Q: The target is the crossover junction endodeoxyribonuclease RusA from Aquificaceae.

Target sequence: MISEMEEIELYLSKLPVPKSNRYIRPKGGKVFKPPRVTNWEARAIWELREQFKGDAIDYEISVDITLILPNRRKRDIDNMLKSLWDVMEKAGVIKNDNLIFEVHTVKKIEKGKEGVIIKIRPFQSP

Starting minibinder sequence: MKQVRVRLDIRDGDRLIKRVRVEELLDDVSDEVLDAIERQAVEEARRLNGRLDARQIHVTTEVQ

Co-folded model of the target and the binder:
Amino acid sequence: MISEMEEIELYLSKLPVPKSNRYIRPKGGKVFKPPRVTNWEARAIWELREQFKGDAIDYEISVDITLILPNRRKRDIDNMLKSLWDVMEKAGVIKNDNLIFEVHTVKKIEKGKEGVIIKIRPFQSP
Amino acid sequence: MKQVRVRLDIRDGDRLIKRVRVEELLDDVSDEVLDAIERQAVEEARRLNGRLDARQIHVTTEVQ
């Protein structure tokens, strides 16, 4: 019998806003993020903190991501995942995104619905 | 409908460093669509590993 590894399942109600490499930079000032990114981040962090209690994961992980998409419109998936990793770190789910050794991304089209299902388990080196 | 699965391994010789898998169910599968899914896998891998060396990247694409 194969032993089941502990799996953590988390849910976000809104799709990540893709994180641009170009931040708003006032002349001579600090770089800051657009409000759409900041607002999504705040909601996502709150949702993650409500679902994940305890110390941030500090071991190597495998992550399964199901993106629930409301339509087939082309989306910047890699930058959406960048946003997702950032909020998982900021919410204290993981210590750092360099712990992510495997990611499996699945898209599901569900008209008029959106969300992210996140499943985390320890990474098992082949 | 056809299931497309792309697996991208980052390897140092035979040692697996990191893995990315992208899975999508599509009505129509063309070379352009496969290229786009493979590019997504590469960009996800770049996010995870930062720097990508093309010699370390091994891509397997399956359509069912």

Every structure and binding effect discussed here is computed, and none is measured.

Are the binder edits R21L, L25E and R47N predicted to compromise binding relative to the starting design?

A: No, they are a predicted improvement, and this variant becomes the reference. On the binder's first helix, R47 sits near the target's K82, positive against positive. N47 removes that pairing and hydrogen bonds to the backbone of target D78, which may explain the gain. On the second strand, L21 gives up a salt bridge to target E102 but keeps its backbone bonds to V103 and T105. E25 loses only a glancing touch on target R72.

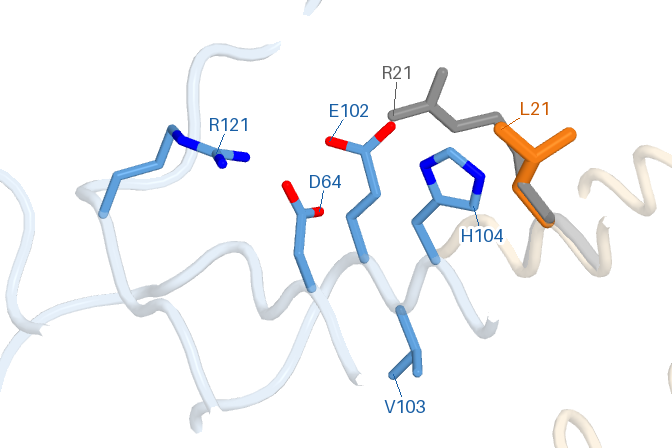
R21L near target E102, V103 and H104, with the old side chain gray, the new one orange and target residues blue. Dashes in these pictures mark polar contacts in a single prediction; some don't hold up in repeat predictions, and the text doesn't count them.

Q: Would you expect D12S, A36R and Q56R to push affinity up or down?

A: Up, by prediction, so all three carry into the reference. The contacts don't explain it. Binder positions 12 and 56 make no lasting contact before or after, and R36 on the helix brings a positive charge near the target's K107, which would ordinarily be unfavorable.

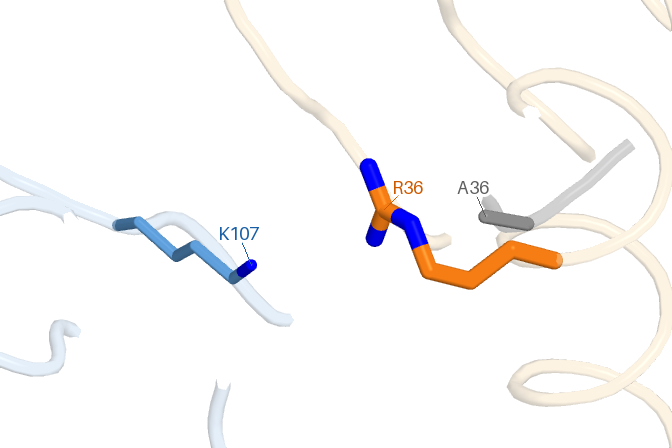
A36R with target K107.

Q: Is the variant with E24M and A54P a stronger binder?

A: No, it is predicted to be far weaker, with no reliable placement on the target. In the reference, binder E24 on the second strand forms a salt bridge with target K107, which uncharged methionine cannot do. That is a plausible cause, since position 54 lies in a loop that makes no steady contact.

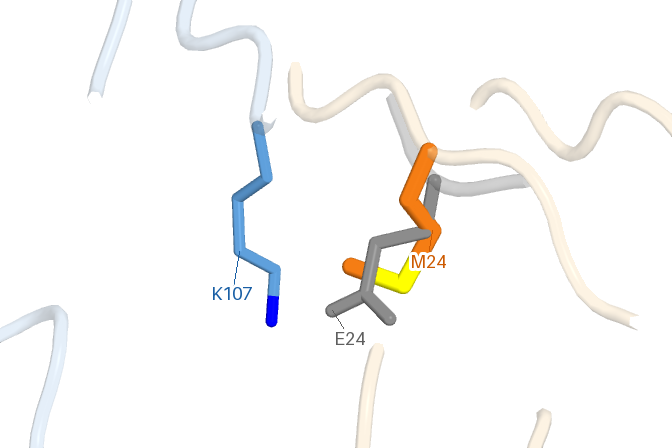
E24M with target K107.

Q: Before I order E43R with L48M, is the pair expected to hurt binding?

A: Yes, predicted binding suffers badly, though both helix edits look appealing. R43 turns a like-charge pairing with target D78 into a salt bridge, and M48 adds target F101 to the leucine's contacts with I100 and V103. Binder N47 does lose its bond to the D78 backbone, so the longer side chains may disturb how the helix sits.

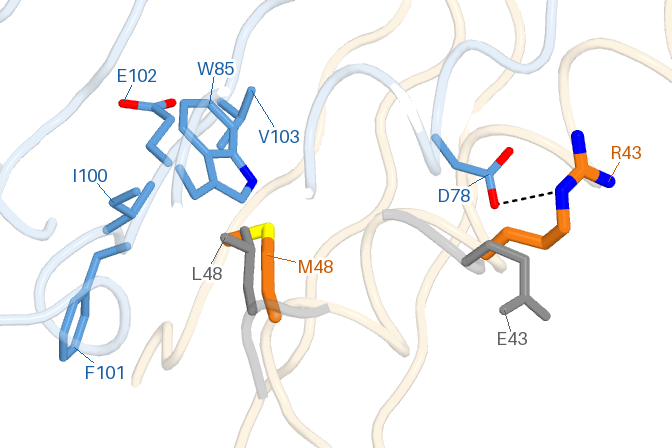
L48M and E43R with target D78, W85, I100, F101 and V103.

Q: What do you predict for complex formation with K18M, E44D and N47Q?

A: It is predicted to be strongly disfavored, and no convincing complex emerges. In the reference, binder K18 on the second strand rests against target F101, E44 against D78 and L81, and N47 bonds to the D78 backbone. Shortening one helix side chain and lengthening another could spoil that fit, but the lysine's loss may matter as much.

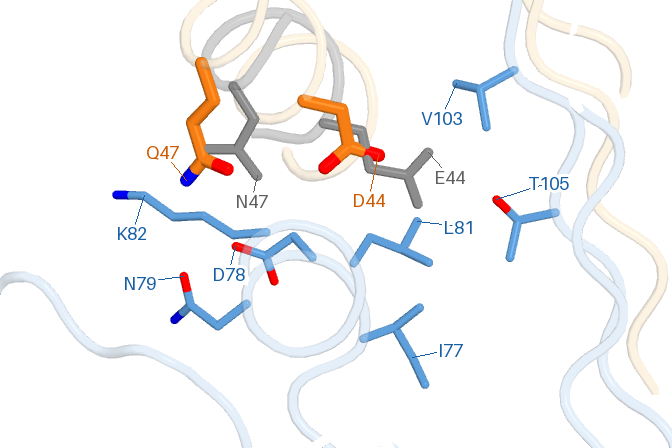
E44D and N47Q, laid onto the reference pose, near target D78, L81 and K82.

Q: Do E43A and E44I compromise binding in the model?

A: No, the model shows an improvement, and this becomes the reference. Both binder glutamates lie against the target's acidic D78. Alanine and isoleucine keep that contact without the charge, and I44 offers target L81 a hydrophobic partner, so the inference is that this patch suits neutral side chains. Binder E23 and Q40 also gain hydrogen bonds to target K107, while N47 slips off K82.

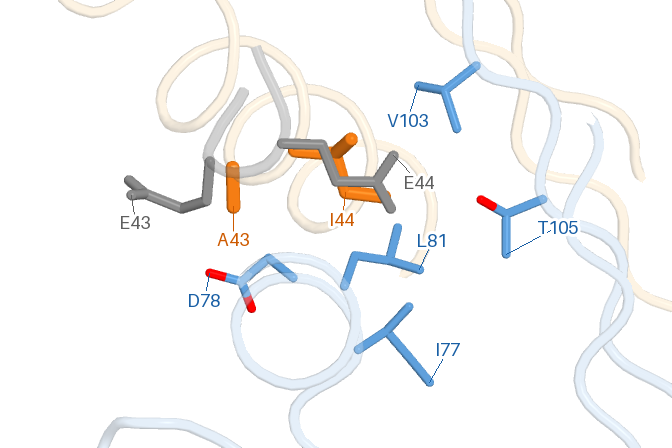
E44I and E43A with target I77, D78 and L81.

Q: What's your opinion of K18V with Q40T: affinity up or down?

A: Sharply down in the prediction, which finds no dependable pose. Both edits swap a long, flexible side chain for a short, branched one. Binder K18 reaches target F101 in the reference, and Q40 on the helix hydrogen bonds to target K107, so lost reach at either could be responsible.

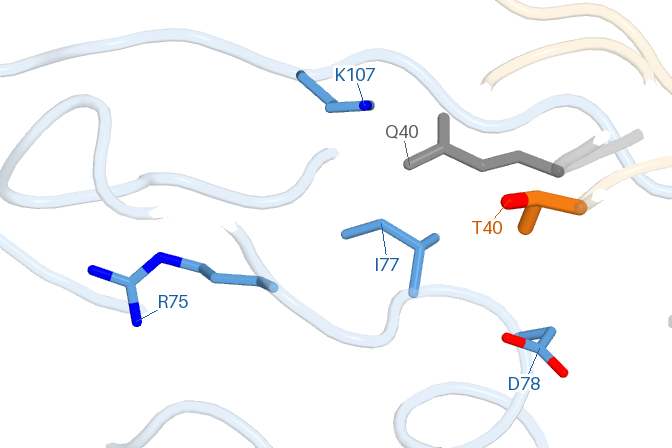
Q40T, laid onto the reference pose, near target R75, I77 and K107.

Q: Does L16F with H58R make a stronger binder?

A: No, it is predicted to bind about as well, and the reference stays. On the second strand, F16 extends the leucine's contact with target P126 to the aromatic F101 and F123. Position 58, on the third strand, stays clear of the target. The wider contact brings no evident gain in this pairing.

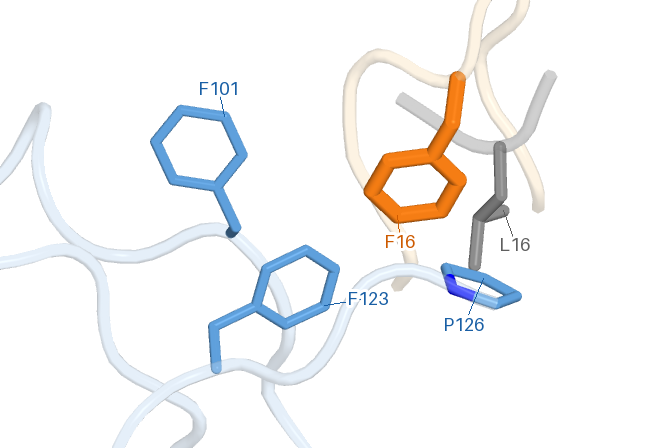
L16F with target F101, F123 and P126.

Q: If I order K18V with T60R, should I expect binding to suffer?

A: Yes, the predicted loss is large. Binder V18 only grazes target F101, and position 60 makes no steady contact either way. The binder also loses V20's packing on target V103, Q40's bond to K107 and N47's bond to the D78 backbone. That suggests a loosening across both strand and helix.

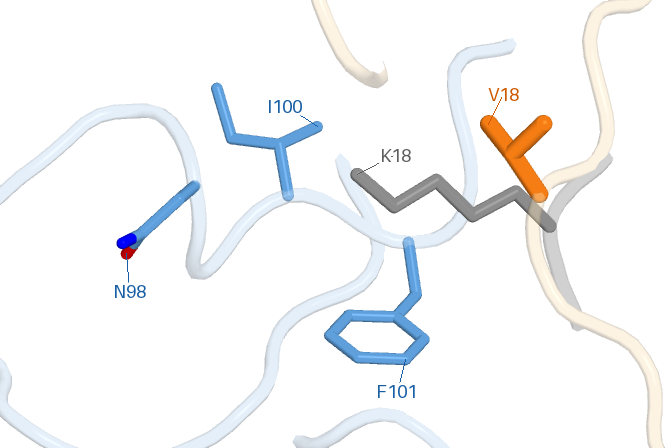
K18V with target N98, I100 and F101.

Q: Predict the effect of L21E, A43L and I44R on complex formation.

A: It is predicted to be heavily disfavored, with no trustworthy pose. Binder position 21 pairs with the target strand beside the acidic E102, where a glutamate may be repelled. On the helix, L43 adds bulk against target D78, and R44 puts a charge where isoleucine meets the hydrophobic L81. Any of these could contribute.

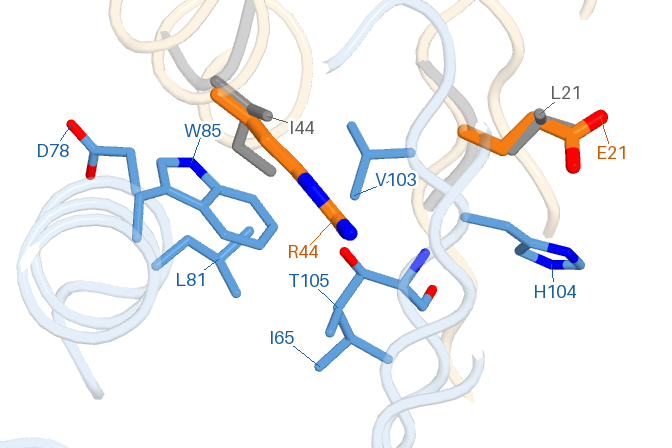
L21E and I44R, laid onto the reference pose, near target D78, L81, V103 and H104.

Q: Would R36K, Q40R and N47E compromise binding relative to the reference?

A: Yes, severely, according to the prediction. All three helix positions end up near like charges on the target: K36 near K74, R40 near K107 and E47 near D97. The hydrogen bonds made by Q40 and N47 disappear, as does binder E23's backbone bond to K107. Trading neutral hydrogen bonders for repelled charges is the likely cost.

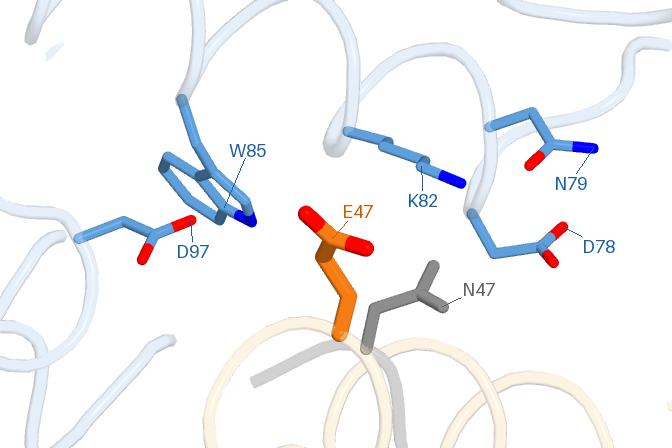
N47E with target D78, K82 and D97.

Q: Which way do R19L, V20I and D27F move affinity?

A: Well down, as modelled. On the binder strand, L19 keeps the backbone bonds to target F101 and V103, and I20 still touches V103. However, leucine cannot complement the charge of neighboring target E102, and F27 in the loop gives up a salt bridge to target R72. Binder L48 also loses touch with V103. The lost charge pairing may outweigh the added hydrophobic surface.

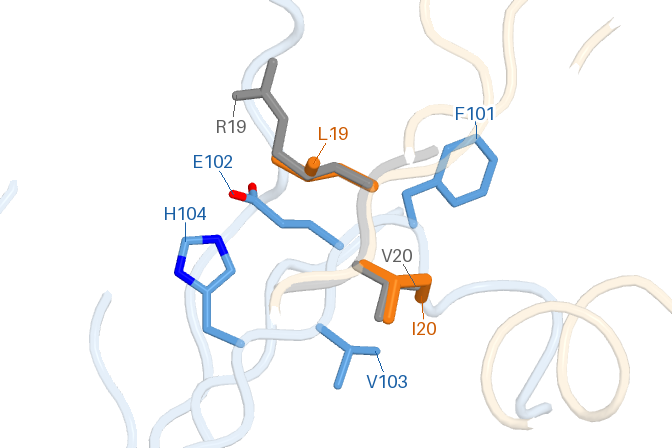
R19L and V20I with target F101, E102, V103 and H104.

Q: Is a variant carrying K18A, Q40E and A43F a stronger binder?

A: No, it is a much weaker one by prediction. Binder E40 gains a salt bridge to target K107, and F43 still lies against D78. But A18 hardly reaches target F101, and binder V20 again leaves V103. The short side chain at 18 is a suspect, as is the bulk at 43.

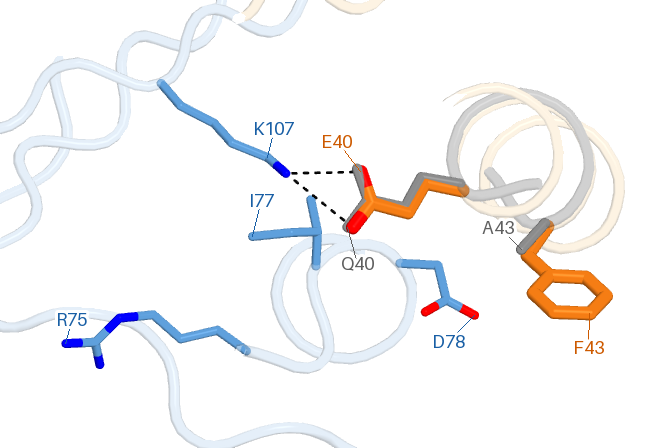
Q40E and A43F with target R75, I77, D78 and K107.

Q: Before L16F, V22I and A54P go on the order sheet, do they hurt predicted binding?

A: No, they are predicted to help, and this variant is the new reference. Binder F16 covers target F123 as well as P126, I22 on the same strand only brushes T105, and P54 makes no steady contact. Binder K18 now bonds to the target's I100 backbone, R19 forms a salt bridge with E102, and Q40 switches from K107 to the R75 backbone.

L16F gave no gain alongside H58R, so the benefit may involve better packing or stiffening within the binder. Proline being tolerated here also points to E24M as the likelier cause of that earlier loss.

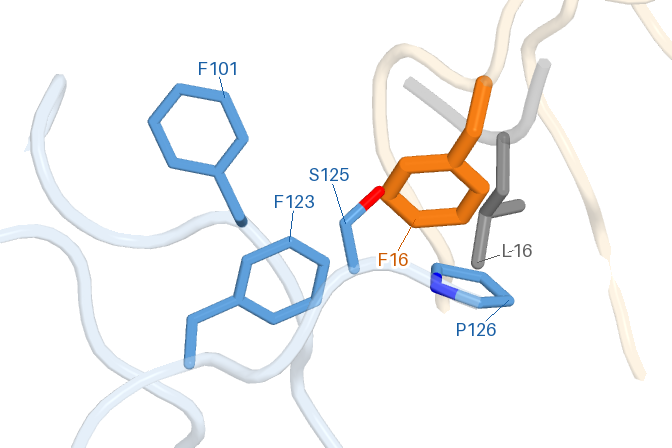
L16F with target F101, F123, S125 and P126.

Q: How should K18V with T61V affect complex formation?

A: It is predicted to be strongly disfavored. Binder V18 still touches target F101, but has neither the length to lie against I100 nor an amine to bond to its backbone. Binder V20 loses target V103 too. Position 61, on the third strand, has no steady contact, which makes the lysine the likelier cause.

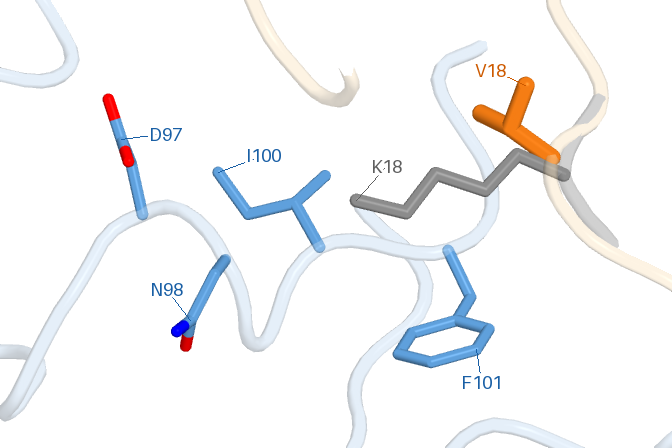
K18V with target N98, I100 and F101.

Q: Does the combination of K18V, D28A and T61V compromise binding?

A: Yes, the predicted drop is large again. D28A sits in a binder loop with no steady target contact and offers no rescue. The same contacts with target I100 and V103 vanish, and a new one between binder M1 and target R72 evidently doesn't compensate.

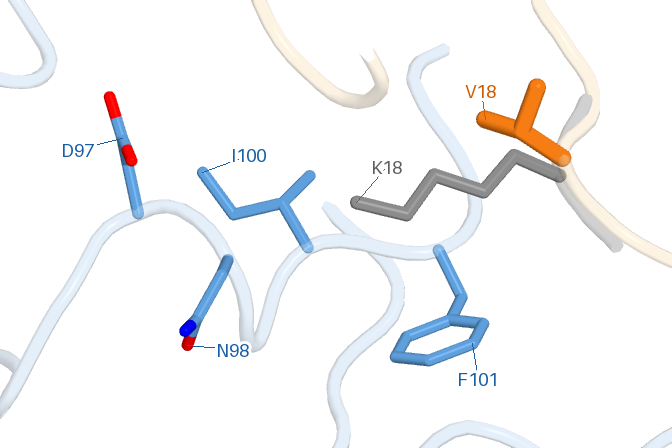
K18V with target D97, N98, I100 and F101.

Q: Do you see S30D and V33T pushing affinity up or down?

A: Neither direction, the prediction suggests, so the reference is unchanged. Binder position 30 is in a loop and 33 is on the first helix. Neither engages the target before or after, which fits their tolerance of more polar side chains.

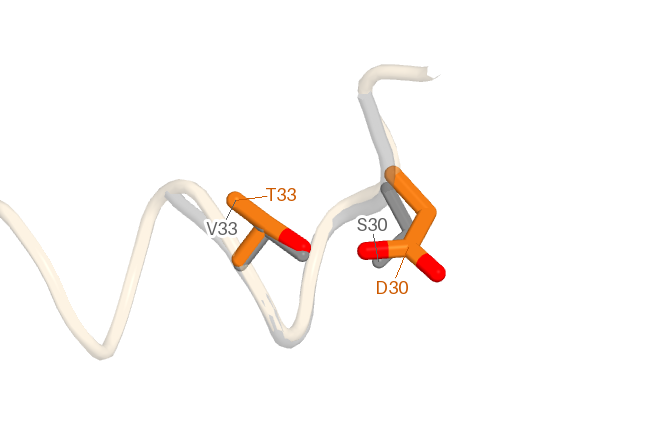
S30D and V33T, with no target residue close enough to be drawn.

Q: Is the variant with R11Y, K18V and S30D a stronger binder?

A: No, it is predicted to be weaker, though less drastically than the other K18V variants. Binder Y11 on the first strand skims target P126, and F16 picks up F101, which may soften the loss. D30 stays out of contact. Once more V18 cannot bond to target I100, and binder V20 comes off V103.

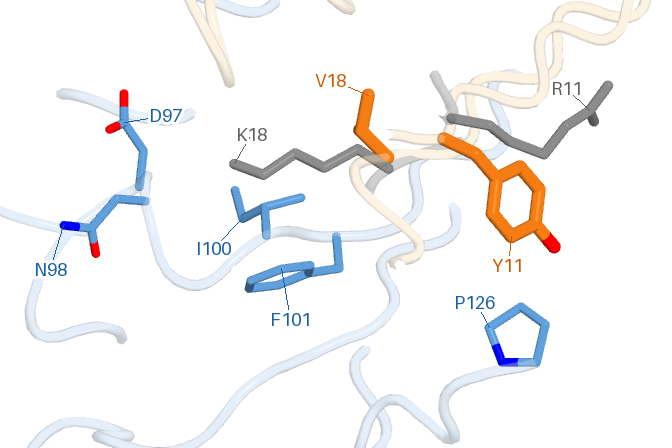
K18V and R11Y with target I100, F101 and P126.

Q: Which design is best overall?

A: The reference that took in L16F, V22I and A54P, which is predicted to bind far better than the start, with a confidently modelled interface. It also carries D12S, R21L, L25E, A36R, E43A, E44I, R47N and Q56R.

Final sequence: MKQVRVRLDIRSGDRFIKRVLIEEELDDVSDEVLDRIERQAVAIARNLNGRLDPRRIHVTTEVQ

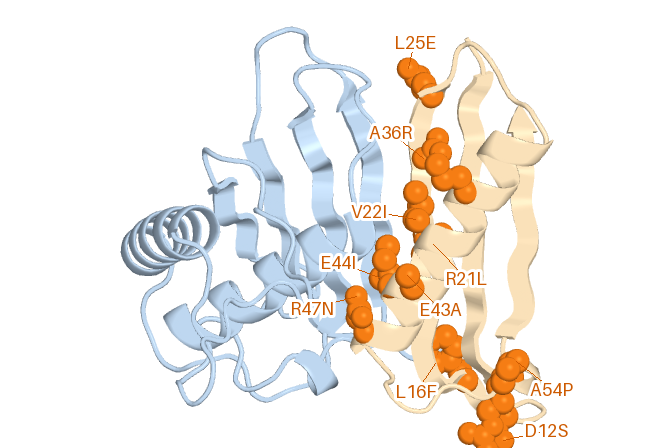
The final complex, with the target pale blue, the binder pale orange and side chains that differ from the start as orange spheres.

Q: What does this target want from a binder?

A: The predictions favor a strand that pairs with the target's own, through backbone bonds from binder positions 19, 21 and 23 to target F101, V103, T105 and K107. Along it they favor a positive R19 beside target E102, a negative E24 beside K107, and hydrophobic side chains at 16, 20 and 21. K18 has the most consistent support: it reaches target I100 and F101, and every variant replacing it fares worse, although it is never changed alone.

On the binder helix, they favor uncharged residues around target D78: a small one at 43, a hydrophobic one at 44 against L81, and neutral hydrogen bonders at 40 and 47 for the backbone of R75 and D78. Binder L48 supplies hydrophobic contact with target W85 and I100.

They argue against shortening binder 18, adding bulk at 43, putting charges at 40, 44 or 47, and giving up the salt bridges of E24 or D27. Because the edits come in groups, each of these preferences is an inference, and a new salt bridge alone is no assurance of better predicted binding.